# Mutating a minibinder against nucleoid-associated protein IPM51_12750

The target is nucleoid-associated protein IPM51_12750, from Bacteroidota.

Target sequence: MLGKMGDMYAKLKEAKKLADEIKNKLEQTLVEGEAASGDIKVQVNGNRKVLSVTIASAVQHGDKIFLEENIVKALNEALIKAEKLNEEEMKKAAGGILPGFS

Starting minibinder: SRLMNKMLKALSDKKSKTKNPILKVLISMLKKMITMFFESGAGAGVTEENVEEAASAESPEGVFLRKLLDMQKELLAFNN

Computed backbone of the complex, before any changes:
């Protein structure tokens, strides 16, 4: 009984290691959203963490409502890209785990 | 047992909240191993009150219990 469970644990541990590696890959992978003709840019990682917002000086000192609306637009674009990237990586990893982890 | 049921419930709750298909598979595997450990009798006498002492033992049962507890902590902490 414990010998069989030992083999199962080894497989679980290898699968967990793969999951950790993919999570780390996603943490280091950036996607970008833009708005206001590139004057507002948002960077998000594959785990949907917002990392930076950059705003051109002209927009920063311009209309408040235009600024706020385009920050939302750039952020939503970035988050959509991050979600798609995350889904693709999880799908590939799940496929690799199910066929015997190779 | 009461300990087994608590461990399985925590994992089931985590599984229901995640959309990560890898994590769902890992949780299912761990739940099966926890069930096998306690139903085989290897977990006999292990309770919430003595689990850390039991998992510190050098016996095969103690060593495996430590592995299950460590993996459960890792999976419950896994965020994606």
């Amino acid at each position: 009984m414990l010998g069989k469970m030992g083999d199962m644990y080894a497989k679980l541990k290898e699968a967990k290691k793969l999951a950790d590696e993919i999570k780390n890959k996603l943490e280091q992978t950036l996607v970008e959203g833009e708005a206001a003709s590139g004057d507002i840019k948002v960077q998000v990682n594959g785990n949907r963490k917002v990392l930076s917002v950059t705003i051109a000086s002209a927009v920063q000192h311009g209309d408040k409502i235009f600024l706020e609306e385009n920050i939302v637009k750039a952020l939503n674009e970035a988050l959509i890209k991050a979600e798609k990237l995350n889904e693709e990586e999880m799908k590939k990893a799940a496929g690799g785990i199910l066929p015997g982890f190779s | 047992s009461r300990l087994m049921n608590k461990m399985l419930k925590a994992l089931s709750d985590k599984k229901s909240k995640t959309k990560n298909p890898i994590l769902k598979v890992l949780i299912s595997m761990l739940k099966k191993m926890i069930t096998m450990f306690f139903e085989s009798g290897a977990g006999a006498g292990v309770t919430e009150e003595n689990v850390e002492e039991a998992a510190s033992a050098e016996s095969p049962e103690g060593v495996f219990l430590r592995k299950l507890l460590d993996m459960q902590k890792e999976l419950l902490a896994f965020n994606n």

All structures here are computed, and every effect on binding is a prediction drawn from them, not a measurement.

## M33I

M33I is predicted to leave binding about the same. In the binder's second helix, methionine lies against target M8, Y9 and L12, and the branched, equally nonpolar isoleucine reaches the same residues. The starting design remains the current lead.

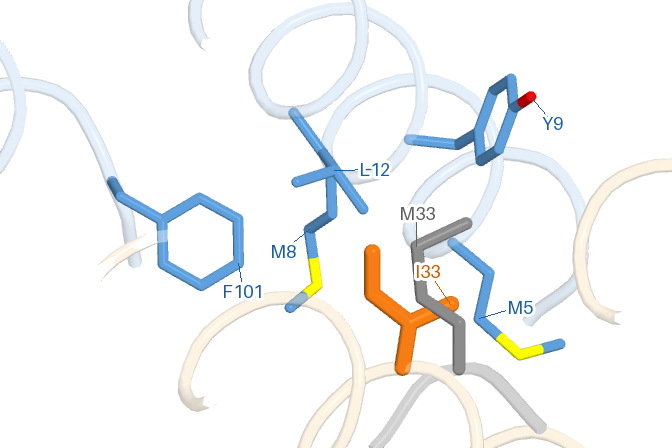
M33I beside target M8, Y9 and L12, with the old side chain in gray, the new one in orange and target residues in blue. In every panel, a dashed line is a polar contact in that particular model; the description keeps to bonds found in a majority of the models.

## E74D

With E74D, the modelled interaction hardly changes. E74, in the binder's fourth helix, forms a salt bridge with target K16, which the shorter aspartate only grazes. That bridge seems to contribute little, and the glutamate stays.

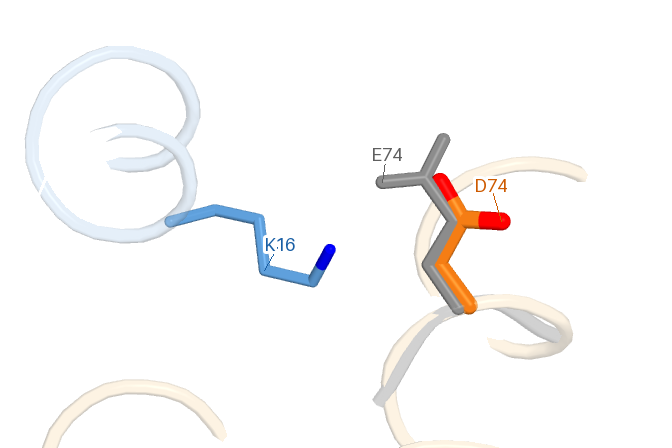
E74D next to target K16.

## L26Y + K67W

L26Y + K67W is predicted to weaken binding sharply. In the current lead, L26 in helix 2 nestles against target L12, A15 and K16, while K67 in helix 4 rests on target Y9. The mutant cannot be placed reliably on the target. Either aromatic ring might crowd the interface, but their effects can't be separated, and both are dropped.

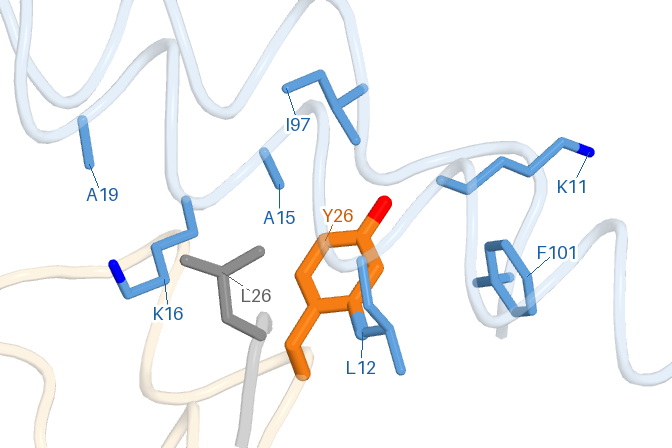
L26Y among target L12, A15, K16 and A19.

## N79D

N79D is computed to be neutral. In the binder's C-terminal loop, a backbone hydrogen bond to target K23 gives way to a salt bridge with the same lysine. The charges match, but water may compete for such a pair, offsetting the gain. N79 is retained.

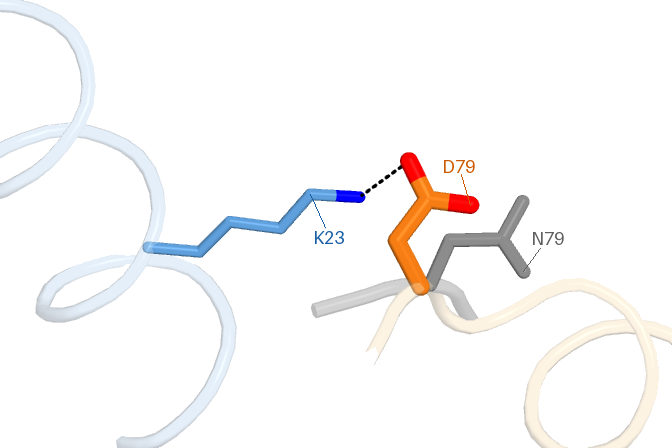
N79D alongside target K23.

## F64V

Predicted binding holds steady with F64V. The phenylalanine in helix 4 covers target L2, M5 and Y9, while valine keeps L2 and M5 but falls short of Y9. Nearby, binder M33 shifts from target L12 toward M5. The ring appears dispensable, though removing it earns no place in the current lead.

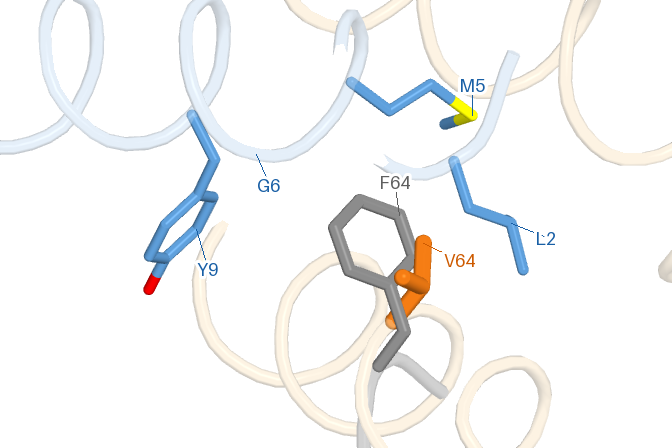
F64V with target L2, M5 and Y9.

## N20D + M33K

N20D + M33K is computed to be highly unfavorable. N20, in the loop before helix 2, normally touches target M90, and M33 meets target M8, Y9 and L12. Both mutations bring charge to largely nonpolar surroundings, which could be costly. With no trustworthy binding geometry and neither mutation tested alone, the cause is uncertain. The pair is discarded.

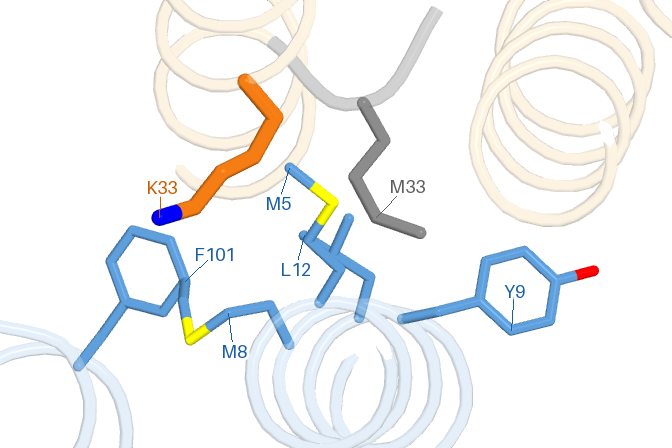
M33K near target M8, Y9 and L12.

## I22L

I22L is predicted to strengthen binding. Near the start of helix 2, isoleucine contacts target A19, A93 and I97. Leucine keeps A19 and A93, lets go of I97 and picks up M90 and A94. Binder P21 also reaches target E87, and binder E74 gains a salt bridge with target K13.

The two side chains are isomers, so shape is the likely explanation. Leucine branches farther from the backbone, which may suit this alanine-rich surface, and it generally sits more comfortably in a helix. This design becomes the current lead.

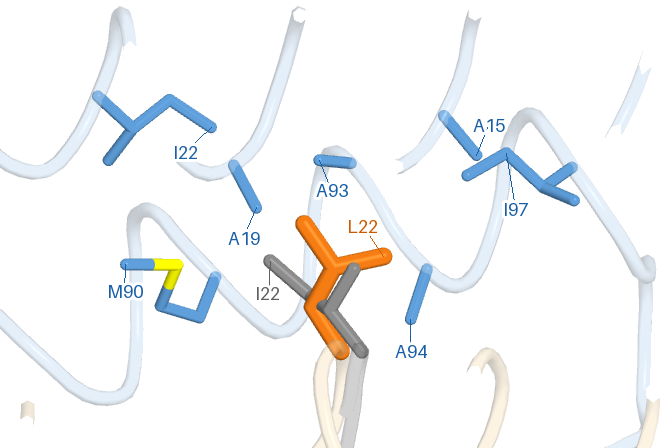
I22L among target A19, M90, A93, A94 and I97.

## M36L + N80A

M36L + N80A has no clear effect on the modelled interaction. Leucine preserves methionine's nonpolar contacts from helix 2 to target M5 and M8. At the binder's C-terminus, alanine still touches target K23 but gives up asparagine's hydrogen bonds to target N47 and N86. Those bonds look expendable, unless the leucine compensates. Neither mutation is kept.

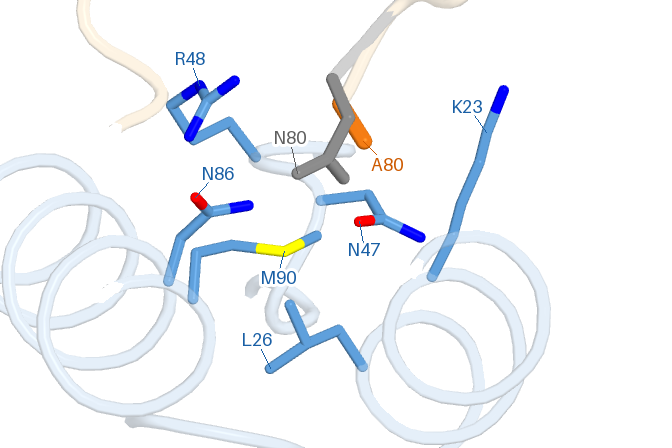
N80A near target K23, N47 and N86.

## M33E

For M33E, the prediction is essentially unchanged binding. Glutamate stays against target M8 and Y9, loses L12 and makes a hydrogen bond to the Y9 backbone. Binder K67 gains a backbone hydrogen bond with Y9 too. These polar contacts may offset the lost packing, so a charge can evidently be accommodated here. The current lead stands.

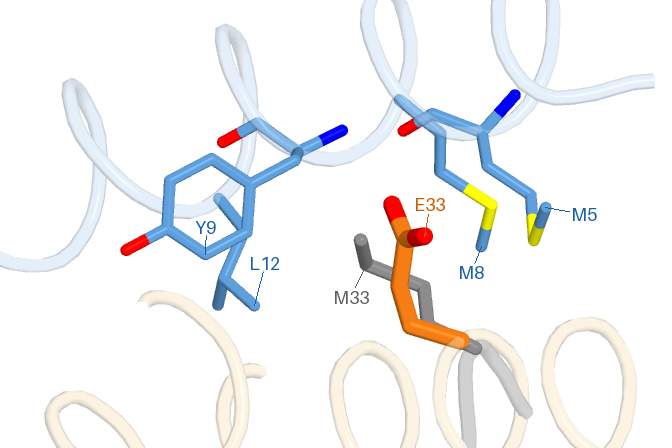
M33E with target M8, Y9 and L12.

## N20W

The modelled interaction gets weaker with N20W. Where asparagine touches target M90 from its loop, tryptophan also reaches target L26 and N86, hydrogen-bonding to the latter. Elsewhere, binder P21 loses target E87, binder E74 loses its bridge to K13, and binder N80 no longer leans on K23. The large ring may win its own contacts by unsettling the rest of the binder. It is not adopted.

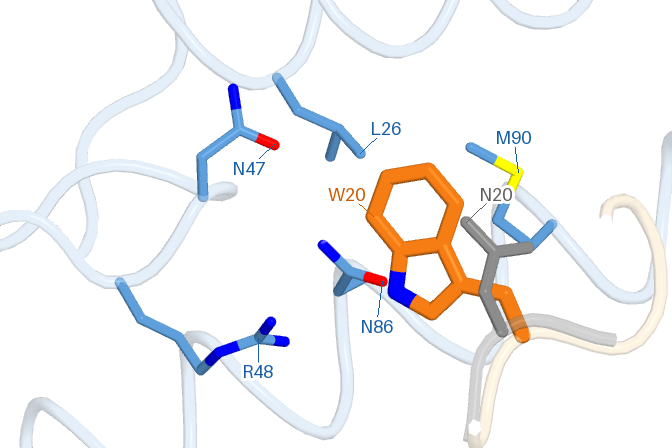
N20W beside target L26, N86 and M90.

## L26Y + M33V

L26Y + M33V is predicted to destabilize the complex severely. Both helix 2 positions normally touch target L12, and the mutant has no dependable docked arrangement. Position 33 has already accepted isoleucine and glutamate, whereas L26Y has now appeared in two large setbacks. Suspicion falls on the bulky, polar-tipped tyrosine, though it is never tested alone. Both mutations are left behind.

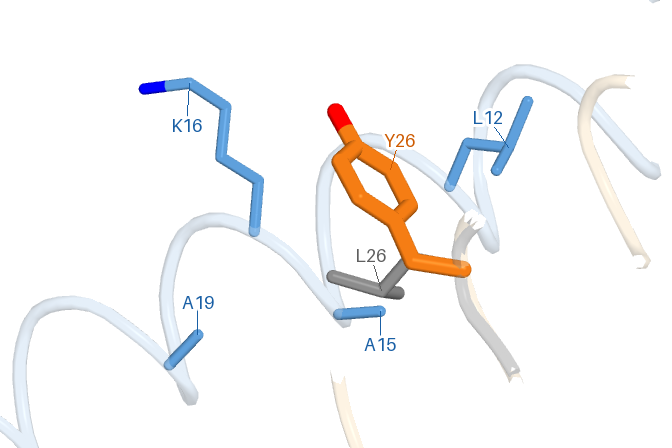
L26Y against target L12, A15, K16 and A19.

## M33I on the I22L background

Added to the current lead, M33I again comes out neutral for predicted binding. Isoleucine keeps methionine's contacts with target M8, Y9 and L12, and this time also touches F101 in the target's C-terminal loop. The extra nonpolar contact brings no clear benefit, so methionine stays.

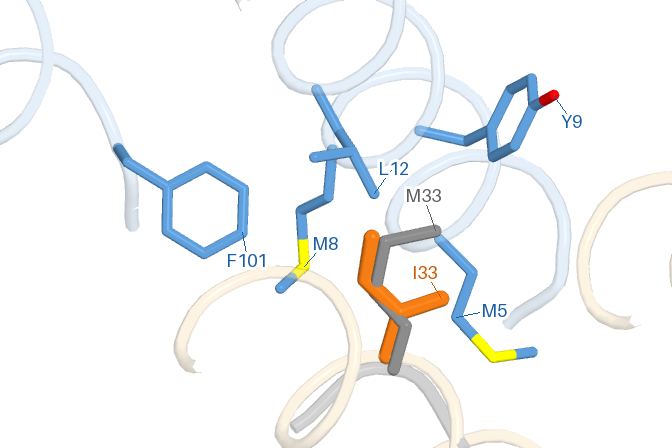
M33I with target M8, Y9, L12 and F101.

## M33T

M33T makes little difference to computed binding. The small, polar threonine gives up methionine's packing and merely brushes target M5 and M8. Binder K32 gains target F101, while the binder's E74 bridge to K13 and N79 hydrogen bond to K23 disappear. Position 33 apparently bears little of the load, and the current lead is unchanged.

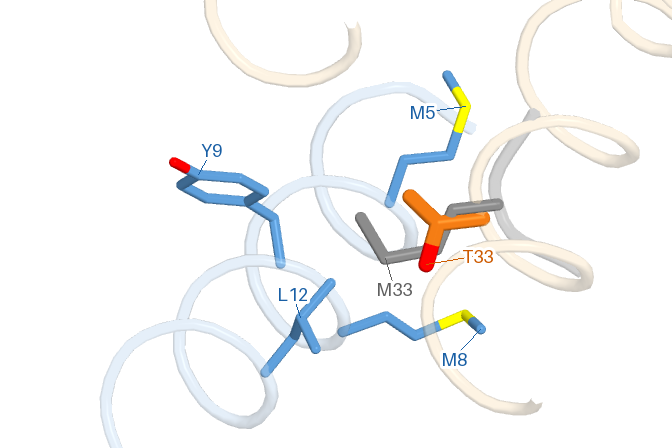
M33T near target M5 and M8.

## K67I + N79Q

The modelled interaction gets much weaker with K67I + N79Q. Isoleucine still meets target Y9, but glutamine loses the backbone hydrogen bond to target K23 and scarcely reaches it. Along helix 4, binder E61 loses target L2, and binder M71 loses Y9 and K13, although K32 in helix 2 gains F101.

This suggests that helix 4 sits less well, perhaps because of the β-branched isoleucine. Neither mutation is isolated, however, and neither is carried forward.

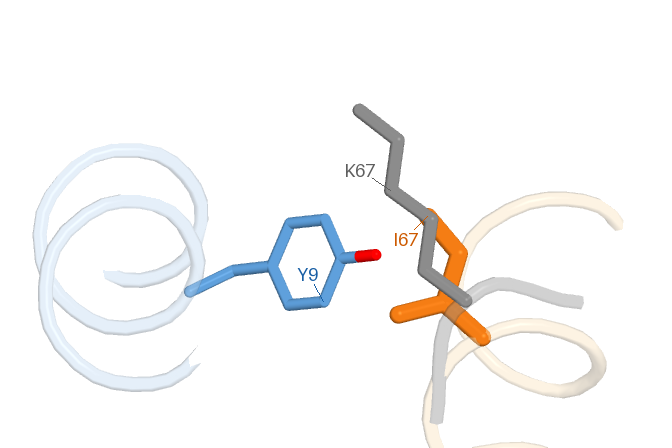
K67I next to target Y9.

## L30W

L30W is computed to be unfavorable. Leucine in helix 2 touches target L12, and tryptophan extends to Y9 as well. Meanwhile, binder M33 and M71 both lose L12, and binder K32 loses target M8. The ring probably acts as a wedge, displacing neighbors that fit well, so leucine is kept.

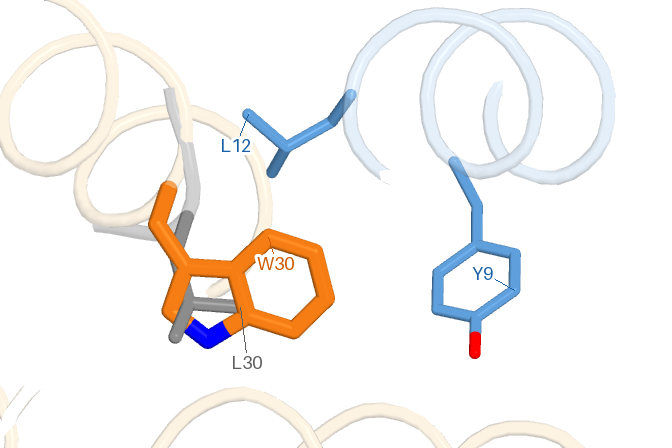
L30W beside target Y9 and L12.

## S40R

S40R neither strengthens nor weakens predicted binding appreciably. Toward the end of helix 2, serine and arginine both touch M1 at the target's N-terminus. This edge probably has room for a long side chain, but the new charge finds no partner. The current lead keeps serine.

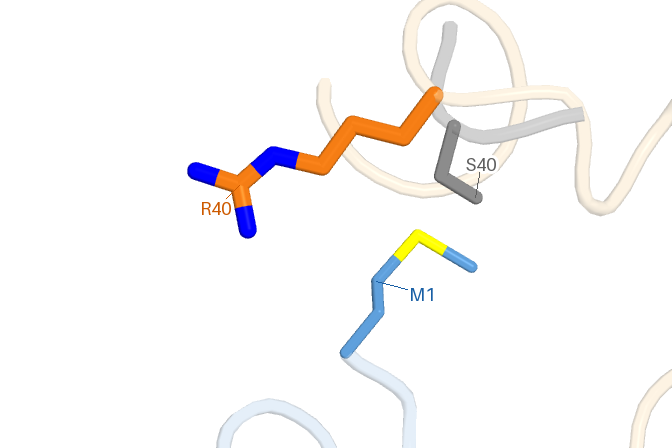
S40R next to target M1.

## F64T

The computed stability of the complex is similar with F64T. Like valine, threonine holds target L2 and M5 and releases Y9. Helix 2 adjusts, with binder M33 trading target L12 for M5 and F101, and binder M36 reaching M1. Such repacking may be why smaller residues are tolerated. F64 remains in place.

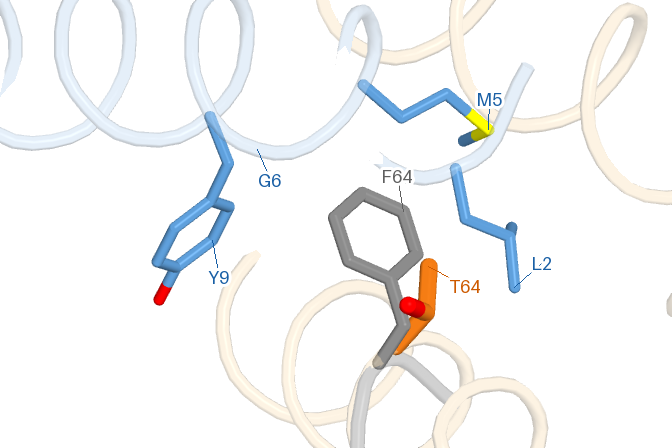
F64T with target L2, M5 and Y9.

## P21A + M33I

P21A + M33I is predicted to stabilize the complex. At the start of helix 2, proline touches target E87, M90 and K91, while alanine keeps only K91. Isoleucine at 33 adds target F101 to the existing M8, Y9 and L12 contacts. Binder V25 gains target A94, and binder E74 loses its bridge to K13.

M33I alone was neutral on this same background, which points to P21A or to the combination. Removing the rigid proline ring may let the helix settle better against the target. Both mutations enter the current lead.

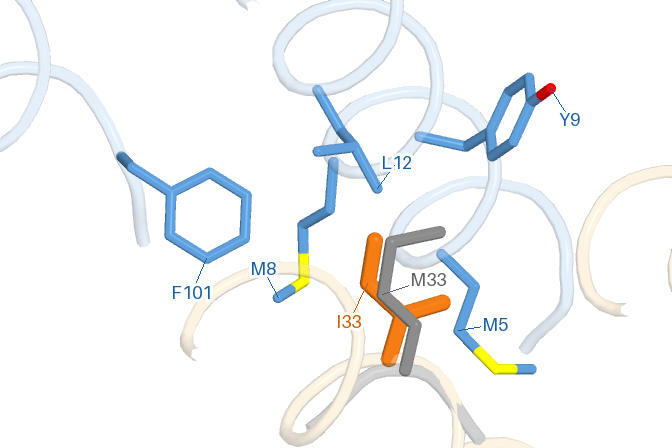
M33I among target M8, Y9, L12 and F101.

## L26F + N80Y

L26F + N80Y is predicted to weaken binding substantially. Phenylalanine keeps leucine's contacts with target L12, A15 and K16 and adds A19. The terminal tyrosine swaps a hydrogen bond to target N47 for one to D20 and rests against K23.

Binder F64 gains target G6, but binder M29 loses K11, I33 loses L12 and F78 loses A19. Crowding at position 26 would fit these losses and the L26Y designs, though N80Y may share responsibility. Both mutations are set aside.

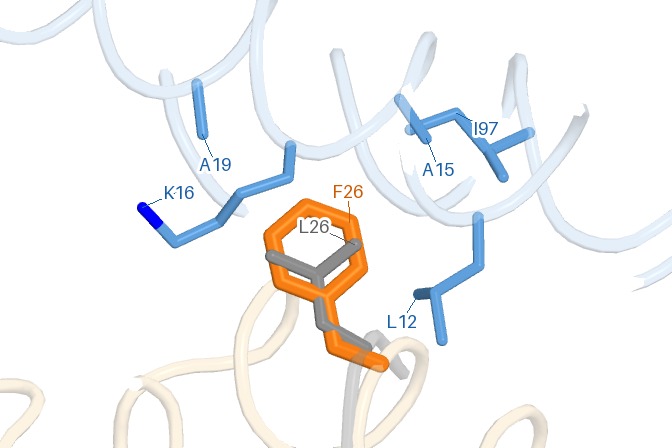
L26F among target L12, A15, K16 and A19.

## The final design: P21A + I22L + M33I

The best design overall carries P21A + I22L + M33I. It is predicted to bind much more strongly than the starting minibinder, and its interface is modelled with confidence.

Final sequence: SRLMNKMLKALSDKKSKTKNALLKVLISMLKKIITMFFESGAGAGVTEENVEEAASAESPEGVFLRKLLDMQKELLAFNN

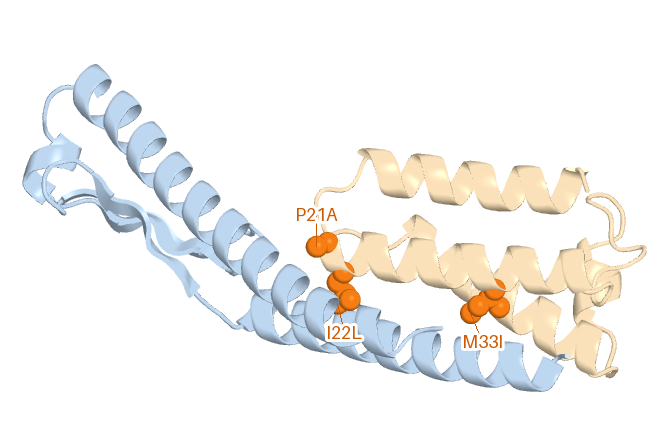
The final complex, with the target in pale blue, the binder in pale orange and side chains that differ from the start as orange spheres.

## What this target wants from a binder

The predictions favor a nonpolar helical face with moderately sized side chains. Binder helix 2 carries much of the interface, with L22 and V25 against the target's surface around A93 and A94, and L26, M29 and L30 gathered around target L12. Leucine is preferred over isoleucine at 22, and alanine at 21 is favored in combination with isoleucine at 33.

From the other side, binder K67, M71, L75 and F78 line the target's stretch from Y9 to K23. In the final model, binder K19 also forms salt bridges with target E83 and E87. K19, V25, M29, M71, L75 and F78 are never mutated, so their importance is inferred from contacts alone.

Other positions look forgiving. Predicted binding changes little with isoleucine, glutamate or threonine at 33, valine or threonine at 64, arginine at 40, or aspartate at 74 or 79. Adding or removing a salt bridge is a poor guide to the outcome.

The main thing to avoid is aromatic bulk where the fit seems already close. Tryptophan at 20 or 30 weakens the modelled interaction despite reaching more of the target, and every design with an aromatic at 26 fares far worse, though always alongside a second mutation. N20D + M33K and K67I + N79Q are also strongly disfavored as pairs. Overall, the predictions favor small changes of shape near the start of helix 2 that leave the packing around target L12 intact.